Interviewer: What chemical problem does this site pose?

Designer: The target, a DUF742 domain-containing protein from Streptomyces, offers helices and loops where acidic, basic and neutral polar side chains mingle with a few hydrophobic ones. A binder must cover that surface while giving buried polar groups suitable partners. All structures and binding effects here are computed, not measured.

Interviewer: The target sequence is: MVRPYIRSGGRLAPSRPELRLETLVTSTARSTAGLDIEERTVVNLCRQSGALAVSEIAAHLEYDSTLVKILVSGLADSGHVNATTALPDHNLLERVLDGLRAL

The starting antibody Fv is: VH: EVQLQQSGPELEKPGASVKISCKASGYTSTRAMVNWVKQSNGKSLEWIGNILVVSDRTSYNQKFKGRATLTVDKSSSTAYMQLKSLTSEDSAVYYCARTQLGDVIKEYWGQGTTLTVSS VL: DIQMTQSPASLSASVGETVTITCRASKNVDILLAWYQQKQGKSPQLLVYNADNLAEGVPSRFSGSGSGTQFSLKINSLQPEDFGSYYCQHTFRLPLTFGGGTKLEIK

This is the structural model for those sequences.
């Protein structure tokens, strides 16, 4: 088991504590140059899949949800992703639940 | 080693539907994305869409949205593409490609399924 | 949609030669470009991902380069098994479009 500190690049908590498992993450056009491997992996998944909930990212990559929140917070701060909590709809809720079931 | 086996050739009439299967054998991880690709006239490649196996999230090329439906059966490691309202322009070879996601990219392709749509 | 333009459309070369195939994107795709090889009668196979990373098992005579809108695939010391078609594809955003292909024929 990889400890969250190591995979988070030394970050212990998300810079955006308001992020939720249903928060939608979309990539921007910003270059991934300079990102570490976990950060690039998150951005590239979003580019090929469109918007993904935090729970979906965590489940598909087998990352802890706390780690994903840390990564997404940093990526949002650096302008590589947009992280927006929309009001849930039925399809979003089903995708979030599918991601949680896979954890 | 993962191997993908697609269902056999299909002959259909305009207006019909077809469902093509893509079965993965060997060790299969749920950390996978299945892309579907159309090849026309032995040359042109078009991305149809993909499905994330874990969450069943689908994304479609707008050209195929409303006609193509991608699904996965996790218990049998089989992905499906259904294409409805067929026309002669749908005559092509259809491929599935399974990409194991994560820090290292591994990608496997099925052998292709030939679809012929004629009156 | 981001359009991918490959050149040349076809190319003839002898065993042992070095060839280069190019791909241009209509918009910046960062380094998110893949190259595929398709031998006659077979499915496409991944050669290069993220512009310059060789897929597992791909001989080192293949190399990819480029970023932004201009990309190249280079094949050093062409071998008989290298003939076939080559396609680029961007993976920057949906839809994931392919180039028109380059047919490589061995003299």
């Amino acid at each position: 088991m990889v400890r969250p500190y190591i995979r988070s690049g030394g970050r212990l908590a998300p810079s955006r504590p308001e992020l939720r498992l249903e928060t939608l993450v979309t990539s921007t056009a910003r270059s991934t140059a300079g990102l570490d491997i976990e950060e690039r992996t998150v951005v590239n998944l979003c580019r090929q899949s469109g918007a993904l909930a935090v729970s979906e990212i965590a489940a598909h990559l087998e990352y802890d949800s706390t780690l994903v929140k840390i990564l997404v917070s940093g990526l949002a701060d650096s302008g590589h992703v947009n992280a927006t909590t929309a009001l849930p709809d039925h399809n979003l809720l089903e995708r979030v639940l599918d991601g949680l079931r896979a954890l | 080693e993962v191997q993908l086996q697609q269902s056999g050739p299909e002959l259909e009439k305009p207006g019909a539907s077809v469902k093509i299967s893509c079965k993965a054998s060997g060790y299969t991880s749920t950390r996978a994305m299945v892309n579907w690709v159309k090849q026309s006239n032995g040359k042109s490649l078009e991305w149809i869409g993909n499905i994330l196996v874990v969450s069943d999230r689908t994304s479609y090329n707008q050209k195929f949205k409303g006609r193509a439906t991608l699904t996965v059966d996790k218990s049998s490691s089989t992905a499906y593409m259904q294409l409805k309202s067929l026309t002669s322009e749908d005559s092509a070879v259809y491929y599935c490609a399974r990409t194991q996601l994560g820090d290292v990219i591994k990608e496997y392709w099925g052998q292709g399924t030939t679809l012929t749509v004629s009156s | 949609d981001i359009q991918m333009t490959q050149s040349p459309a076809s190319l003839s070369a002898s065993v042992g030669e070095t060839v280069t195939i190019t791909c241009r994107a209509s918009k910046n795709v960062d380094i998110l470009l893949a190259w595929y090889q398709q031998k006659q009668g077979k499915s496409p196979q991944l050669l290069v991902y993220n512009a310059d990373n060789l897929a597992e098992g791909v001989p080192s005579r293949f190399s990819g380069s480029g970023s932004g809108t201009q990309f190249s695939l280079k094949i050093n010391s062409l071998q008989p098994e290298d003939f076939g078609s080559y396609y680029c594809q961007h993976t920057f955003r949906l839809p994931l479009t392919f180039g028109g292909g380059t047919k490589l024929e061995i003299k």

Numbering runs sequentially along each chain, and antibody residues are marked heavy or light. What happens with light Phe92Glu?

Designer: This CDR-L3 ring rests against target Ala29 and Arg47. The mutant comes out behind in the prediction, with no reliable binding arrangement. A negative charge might suit arginine, but it probably cannot replace the ring's broad nonpolar surface.

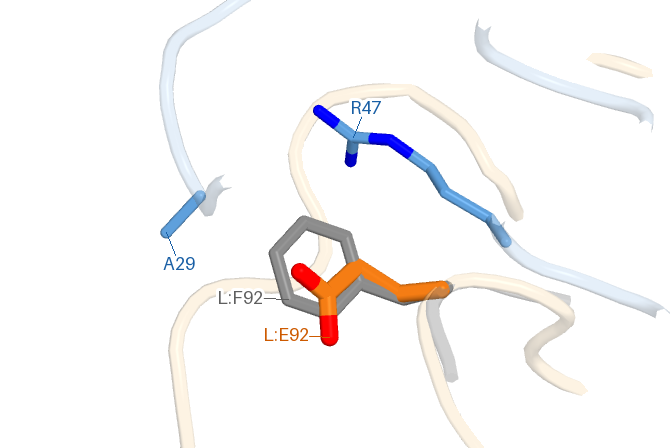
Light Phe92Glu, overlaid on the earlier pose near target Ala29 and Arg47, with the old side chain gray, the new one orange and target residues blue. Each close-up shows one of several predicted models, with close polar atoms joined by dashes; the text counts only contacts that most of the models share.

Interviewer: And light Asp30Gln?

Designer: In CDR-L1, the aspartate hydrogen-bonds to target Ser31 and Thr32, including the latter's backbone. Glutamine falls far behind, and its complex is uncertain. Being longer and neutral, it may fit poorly where a compact carboxylate accepts hydrogen bonds from the loop.

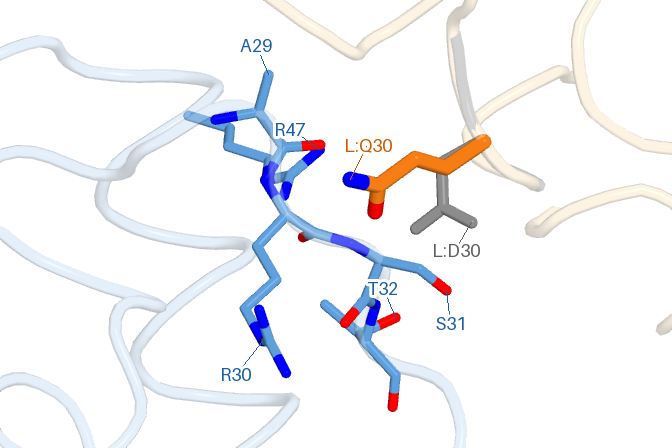
Light Asp30Gln, overlaid on the earlier pose beside target Ser31, Thr32 and Arg47.

Interviewer: What about heavy Val54Gly together with light Phe92Glu?

Designer: The CDR-H2 valine touches target Ala59 and His60, and the phenylalanine touches Ala29 and Arg47. The pair comes out far behind, without a dependable pose. Light Phe92Glu alone costs less, suggesting that removing the valine adds harm, perhaps by loosening its loop.

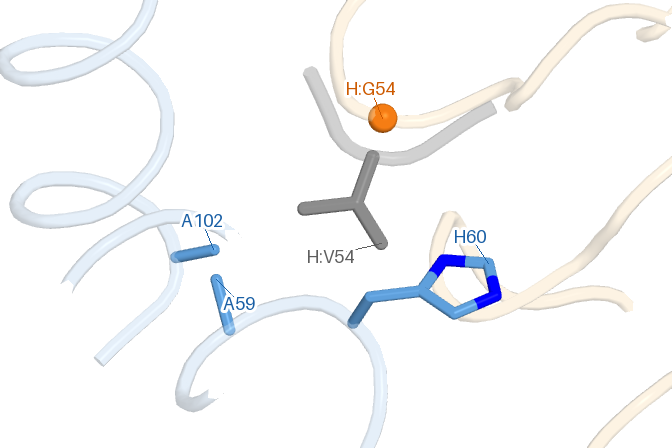
Heavy Val54Gly near target Ala59, His60 and Ala102.

Interviewer: How does light Phe92Tyr fare?

Designer: It adds a hydroxyl to the ring lying against target Ala29 and Arg47. The prediction puts it far behind and cannot place it with confidence. The hydroxyl may lack room or a partner; aromatic character alone seems insufficient.

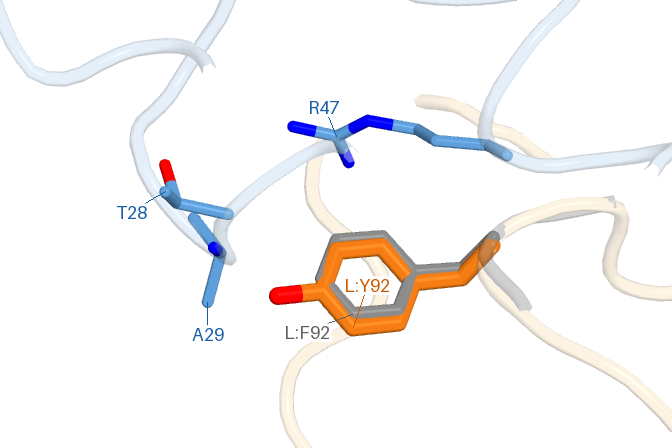
Light Phe92Tyr, overlaid on the earlier pose near target Thr28, Ala29 and Arg47.

Interviewer: What does heavy Leu101Phe do?

Designer: This CDR-H3 leucine touches target His60. Phenylalanine comes out far ahead, making this the best design so far. The ring keeps His60 and also reaches target Leu45 and Gln48, probably filling space that leucine leaves open. Across the interface, the backbone of light Phe92 gains a hydrogen bond to target Arg47, and light Leu96 meets target Gln48.

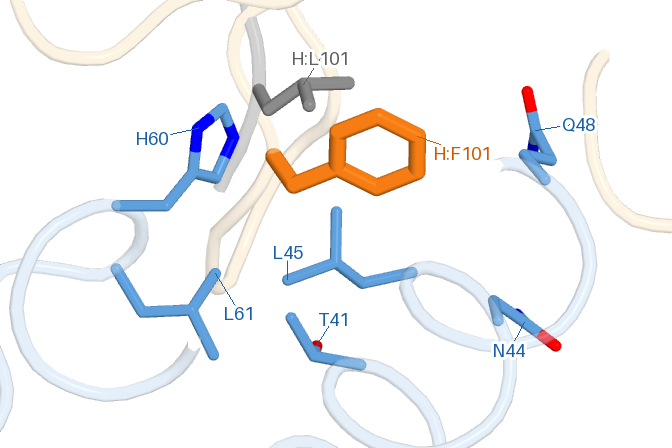
Heavy Leu101Phe among target Leu45, Gln48, His60 and Leu61.

Interviewer: With heavy Phe101 carried forward, what about light Leu94Pro?

Designer: That CDR-L3 leucine leans on target Gln48. Proline lands far behind, with no trustworthy placement. It shortens the side chain's reach and restricts the backbone, either of which could disturb the loop's fit around Gln48.

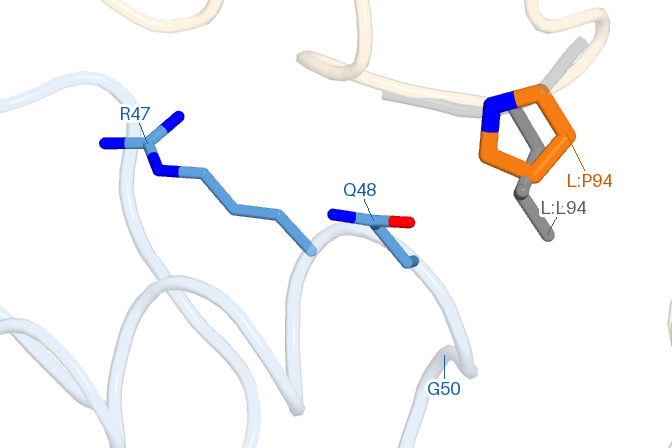
Light Leu94Pro, overlaid on the earlier pose near target Arg47, Gln48 and Gly50.

Interviewer: And heavy Gln100Pro?

Designer: This CDR-H3 glutamine makes no lasting contact with the target. The variant comes out behind. Proline makes none either, but neighboring heavy Phe101 trades target Gln48 for Leu61, and light Leu96 also loses Gln48. Proline probably reshapes the loop that presents the ring, so a residue can matter without touching the target.

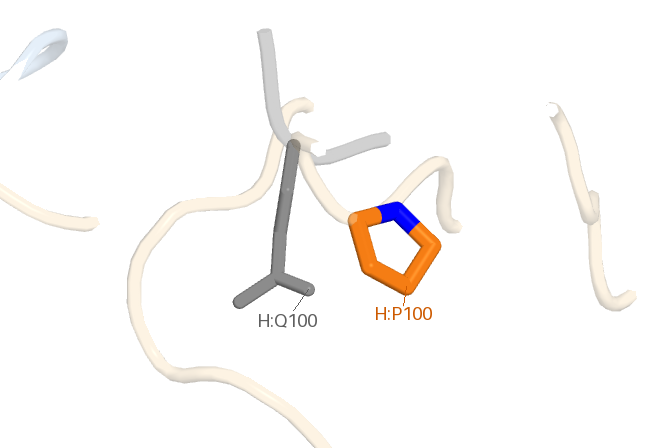
Heavy Gln100Pro, with no target residue close enough to draw.

Interviewer: What comes of heavy Met33His?

Designer: Methionine, in CDR-H1, lies against target Gln48. Histidine ends up behind in the prediction. It hydrogen-bonds to target Ser49, and light Leu32 gains contact with target Asn44, but this position's contact with Gln48 disappears, as does the light Phe92 backbone bond to target Arg47. A flexible, nonpolar side chain may fit here better than a rigid, polar ring.

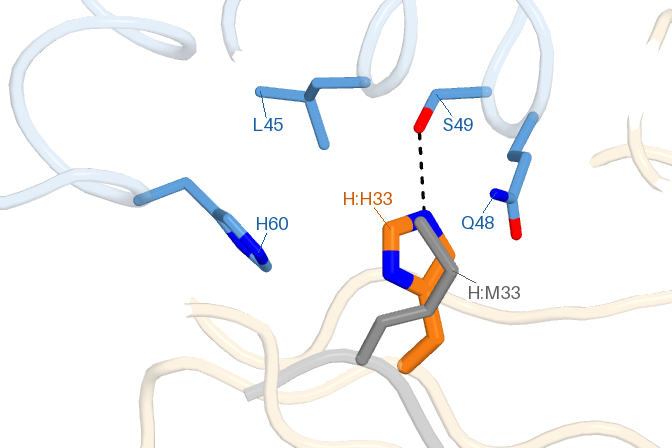
Heavy Met33His near target Leu45, Gln48, Ser49 and His60.

Interviewer: How about light Ile31Leu with light Leu96Gly?

Designer: The CDR-L1 isoleucine only grazes target Thr32, while the CDR-L3 leucine touches Gln48. Together the mutations come out far behind, leaving the pose unresolved. Glycine could open a cavity, or leucine could shift CDR-L1; this trial cannot separate them.

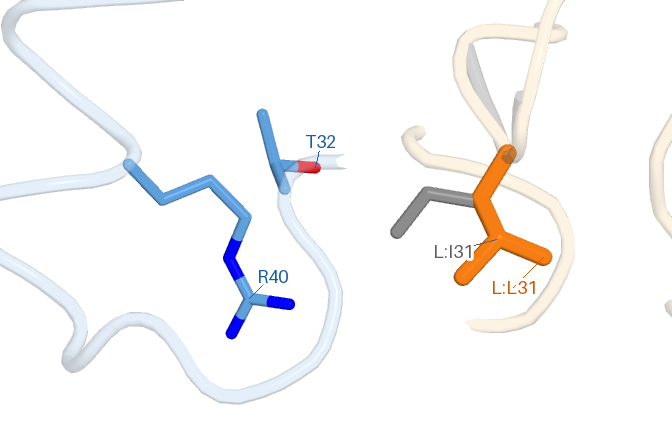
Light Ile31Leu, overlaid on the earlier pose near target Thr32 and Arg40.

Interviewer: And heavy Met33Lys with light Asn53Ser?

Designer: The methionine contacts target Gln48, while the CDR-L2 asparagine has no regular target partner. This combination finishes far behind, with no convincing complex. Burying lysine's charge could be costly, consistent with the histidine result, but the serine's share is unknown.

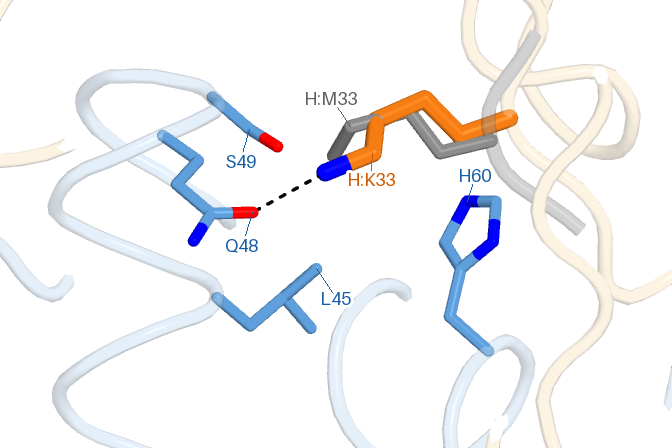
Heavy Met33Lys near target Leu45, Gln48, Ser49 and His60.

Interviewer: What happens with heavy Asp103Gln?

Designer: In the best design so far, this CDR-H3 aspartate forms a salt bridge with target Arg7 and touches Ile37, though it also sits near the like charge of Glu38. Glutamine comes out far behind. It holds no consistent target contact, and light Leu96 loses target Gln48. The acid's attraction apparently outweighs the nearby repulsion.

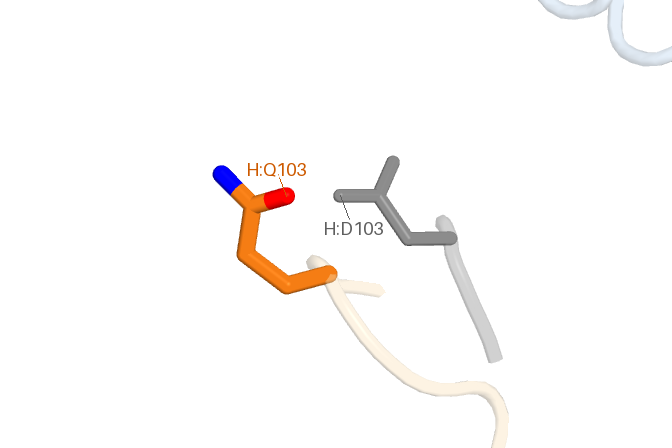
Heavy Asp103Gln, with the old binder laid onto the new pose and no target residue close enough to draw.

Interviewer: What about heavy Val53Phe plus light Leu32Asn?

Designer: The CDR-H2 valine has no persistent target contact, and the CDR-L1 leucine rests against target Arg47. The prediction places the pair far ahead, so it becomes the best design so far. Light Asn32 hydrogen-bonds to target Asn44 and Arg47, and light Asp30 gains a salt bridge with Arg47. The light Phe92 backbone bond to Arg47 and the light Leu96 contact with target Gln48 are lost. An amide plausibly suits this polar patch better than leucine. Heavy Phe53 still does not engage the target, but it could shape its loop, so neither mutation earns sole credit.

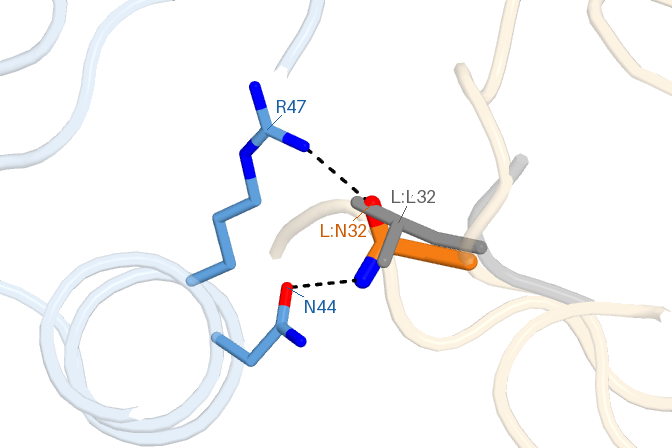
Light Leu32Asn beside target Asn44 and Arg47.

Interviewer: Keeping both, how do heavy Arg57Met and heavy Ser59Asn fare together?

Designer: In CDR-H2, the arginine hydrogen-bonds to the backbone of target Ser49 and Ala51, and touches Gly50 and the similarly charged Arg95. The serine just brushes target Ser49. The pair comes out about level and is not kept. Methionine retains the Gly50 and Arg95 contacts, while asparagine touches Ser49 and bonds to the Gly50 backbone. Heavy Phe101 loses target His60. Reduced repulsion and the new bond may offset the losses.

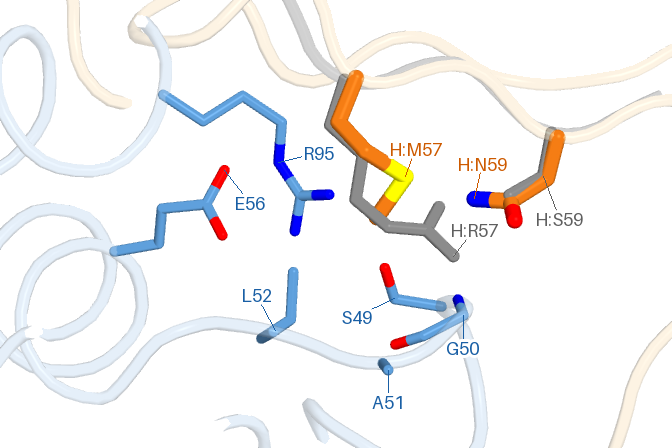
Heavy Arg57Met and Ser59Asn near target Ser49, Gly50, Ala51 and Arg95.

Interviewer: And heavy Arg31Lys?

Designer: This CDR-H1 arginine forms a salt bridge with target Glu62, lies along Ala59 and His60, and bonds to the backbone of Ala59 and Ala102. Lysine is roughly even in the prediction, so arginine stays. The salt bridge goes, but lysine touches His60 and Glu62, keeps the Ala102 bond, and bonds to His60 through its own backbone. Either long, basic side chain seems adequate.

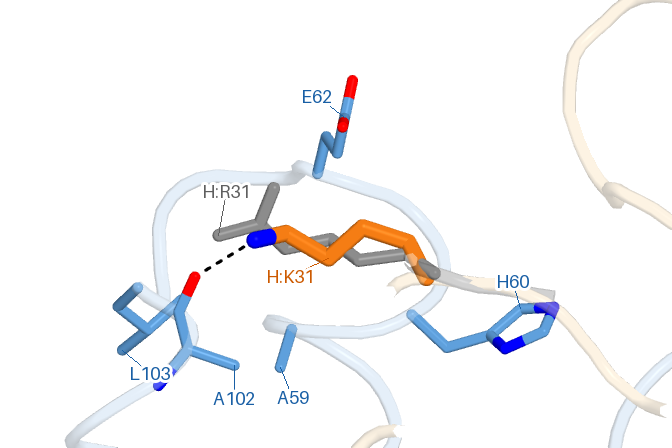
Heavy Arg31Lys near target Ala59, His60, Glu62 and Ala102.

Interviewer: What does light Phe92Asp do?

Designer: The ring still contacts target Ala29 and Arg47. Aspartate comes out behind. It forms a salt bridge with Arg47, but light Asp30 loses its own, and light Asn32 loses its bonds to target Asn44 and Arg47. The new acid seems to compete for an arginine that already has partners. Taken with glutamate and tyrosine, this suggests a preference for a purely nonpolar ring.

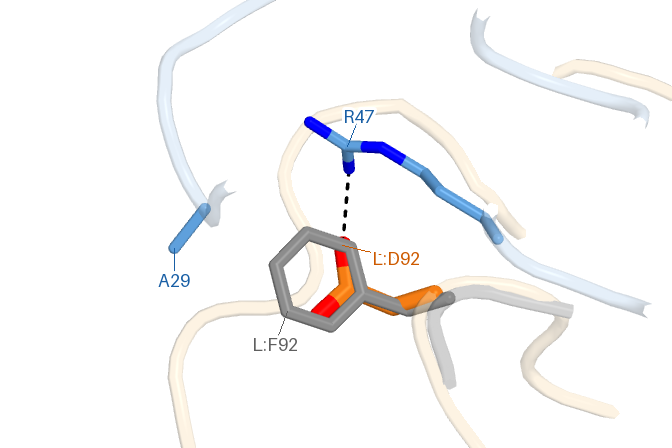
Light Phe92Asp beside target Ala29 and Arg47.

Interviewer: How about light Asp30Gly with light Arg93Lys?

Designer: The aspartate bonds to target Ser31 and Thr32 and pairs with Arg47, which the CDR-L3 arginine only skims. This variant drops far behind, and its binding geometry is uncertain. Losing the carboxylate is a likely cause, given the glutamine result, although the lysine may contribute.

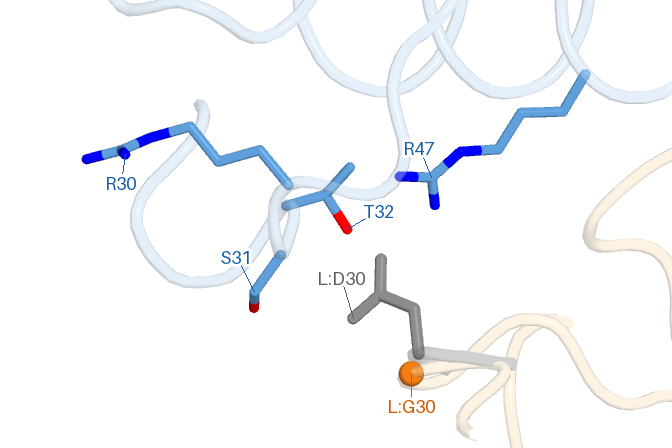
Light Asp30Gly, overlaid on the earlier pose near target Ser31, Thr32 and Arg47.

Interviewer: And heavy Arg57Ser?

Designer: The arginine bonds to the backbone of target Ser49 and Ala51 while sitting against Gly50 and Arg95. Serine comes out neither ahead nor behind, and is not adopted. It hydrogen-bonds to Arg95, heavy Ser59 bonds to the target Gly50 backbone, and heavy Leu52 meets target Leu52. As with methionine, relief from repulsion and new contacts nearby may balance the lost bonds.

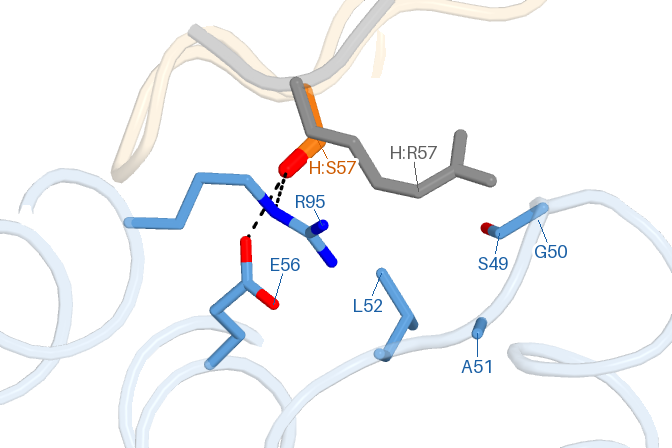
Heavy Arg57Ser near target Ser49, Gly50, Ala51 and Arg95.

Interviewer: What about heavy Asp103Glu?

Designer: The aspartate now touches target Ile37 and sits near Glu38. The prediction is essentially unchanged, so aspartate remains. Glutamate keeps both neighbors, reaches target Arg7 for a salt bridge and hydrogen-bonds to Tyr63, while heavy Val54 gains target His60. However, heavy Met33, Arg57 and Phe101 lose contact with target Gln48, Gly50 and His60, respectively. The gains and losses appear to cancel.

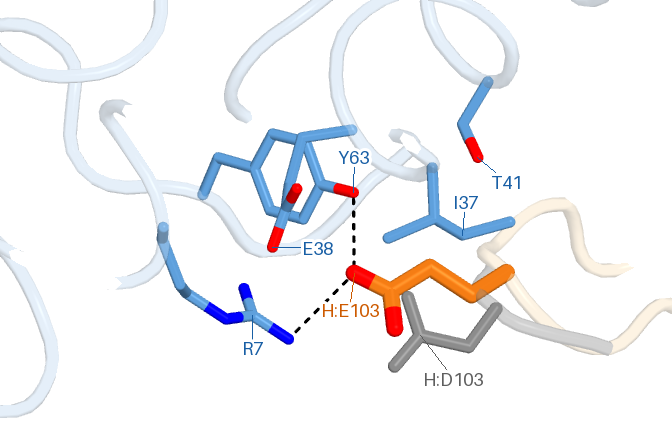
Heavy Asp103Glu among target Arg7, Ile37, Glu38 and Tyr63.

Interviewer: Which design is best overall?

Designer: The one carrying heavy Leu101Phe, heavy Val53Phe and light Leu32Asn. It comes out far ahead of the start, with a confidently predicted interface.

Its sequence is: VH: EVQLQQSGPELEKPGASVKISCKASGYTSTRAMVNWVKQSNGKSLEWIGNILFVSDRTSYNQKFKGRATLTVDKSSSTAYMQLKSLTSEDSAVYYCARTQFGDVIKEYWGQGTTLTVSS VL: DIQMTQSPASLSASVGETVTITCRASKNVDINLAWYQQKQGKSPQLLVYNADNLAEGVPSRFSGSGSGTQFSLKINSLQPEDFGSYYCQHTFRLPLTFGGGTKLEIK

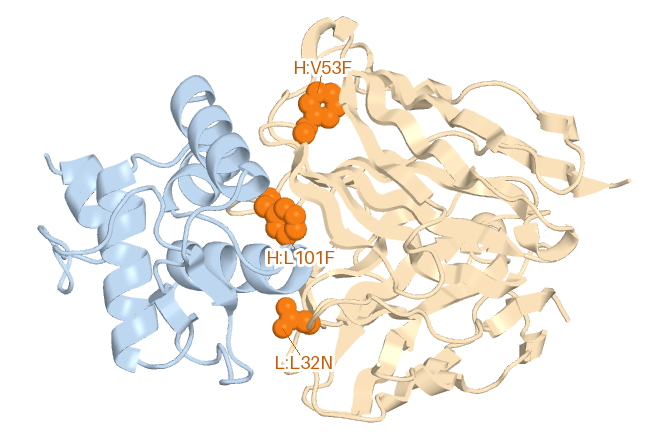
The whole final complex, with the target pale blue, the binder pale orange and side chains that differ from the start as orange spheres.

Interviewer: So what does this target want from a binder?

Designer: The predictions favor an aromatic ring at heavy 101, spanning target Leu45, Gln48 and His60, with nonpolar heavy Met33 and light Leu94 also flanking Gln48. Around target Arg47, they favor phenylalanine at light 92 and a short acid at light 30, which also bonds to target Ser31 and Thr32. An amide at light 32 complements target Asn44 and Arg47, though its predicted benefit is seen only alongside heavy Phe53.

Heavy 103 does best with an acid of either length. Heavy 31 accepts arginine or lysine near target Glu62, and heavy 57 tolerates quite different side chains.

The predictions argue against proline at heavy 100 or light 94, polar replacements at heavy 33 or light 92, and removing the charge at light 30 or heavy 103. They give little reason to add a hydrogen bond or salt bridge that displaces contacts already in place.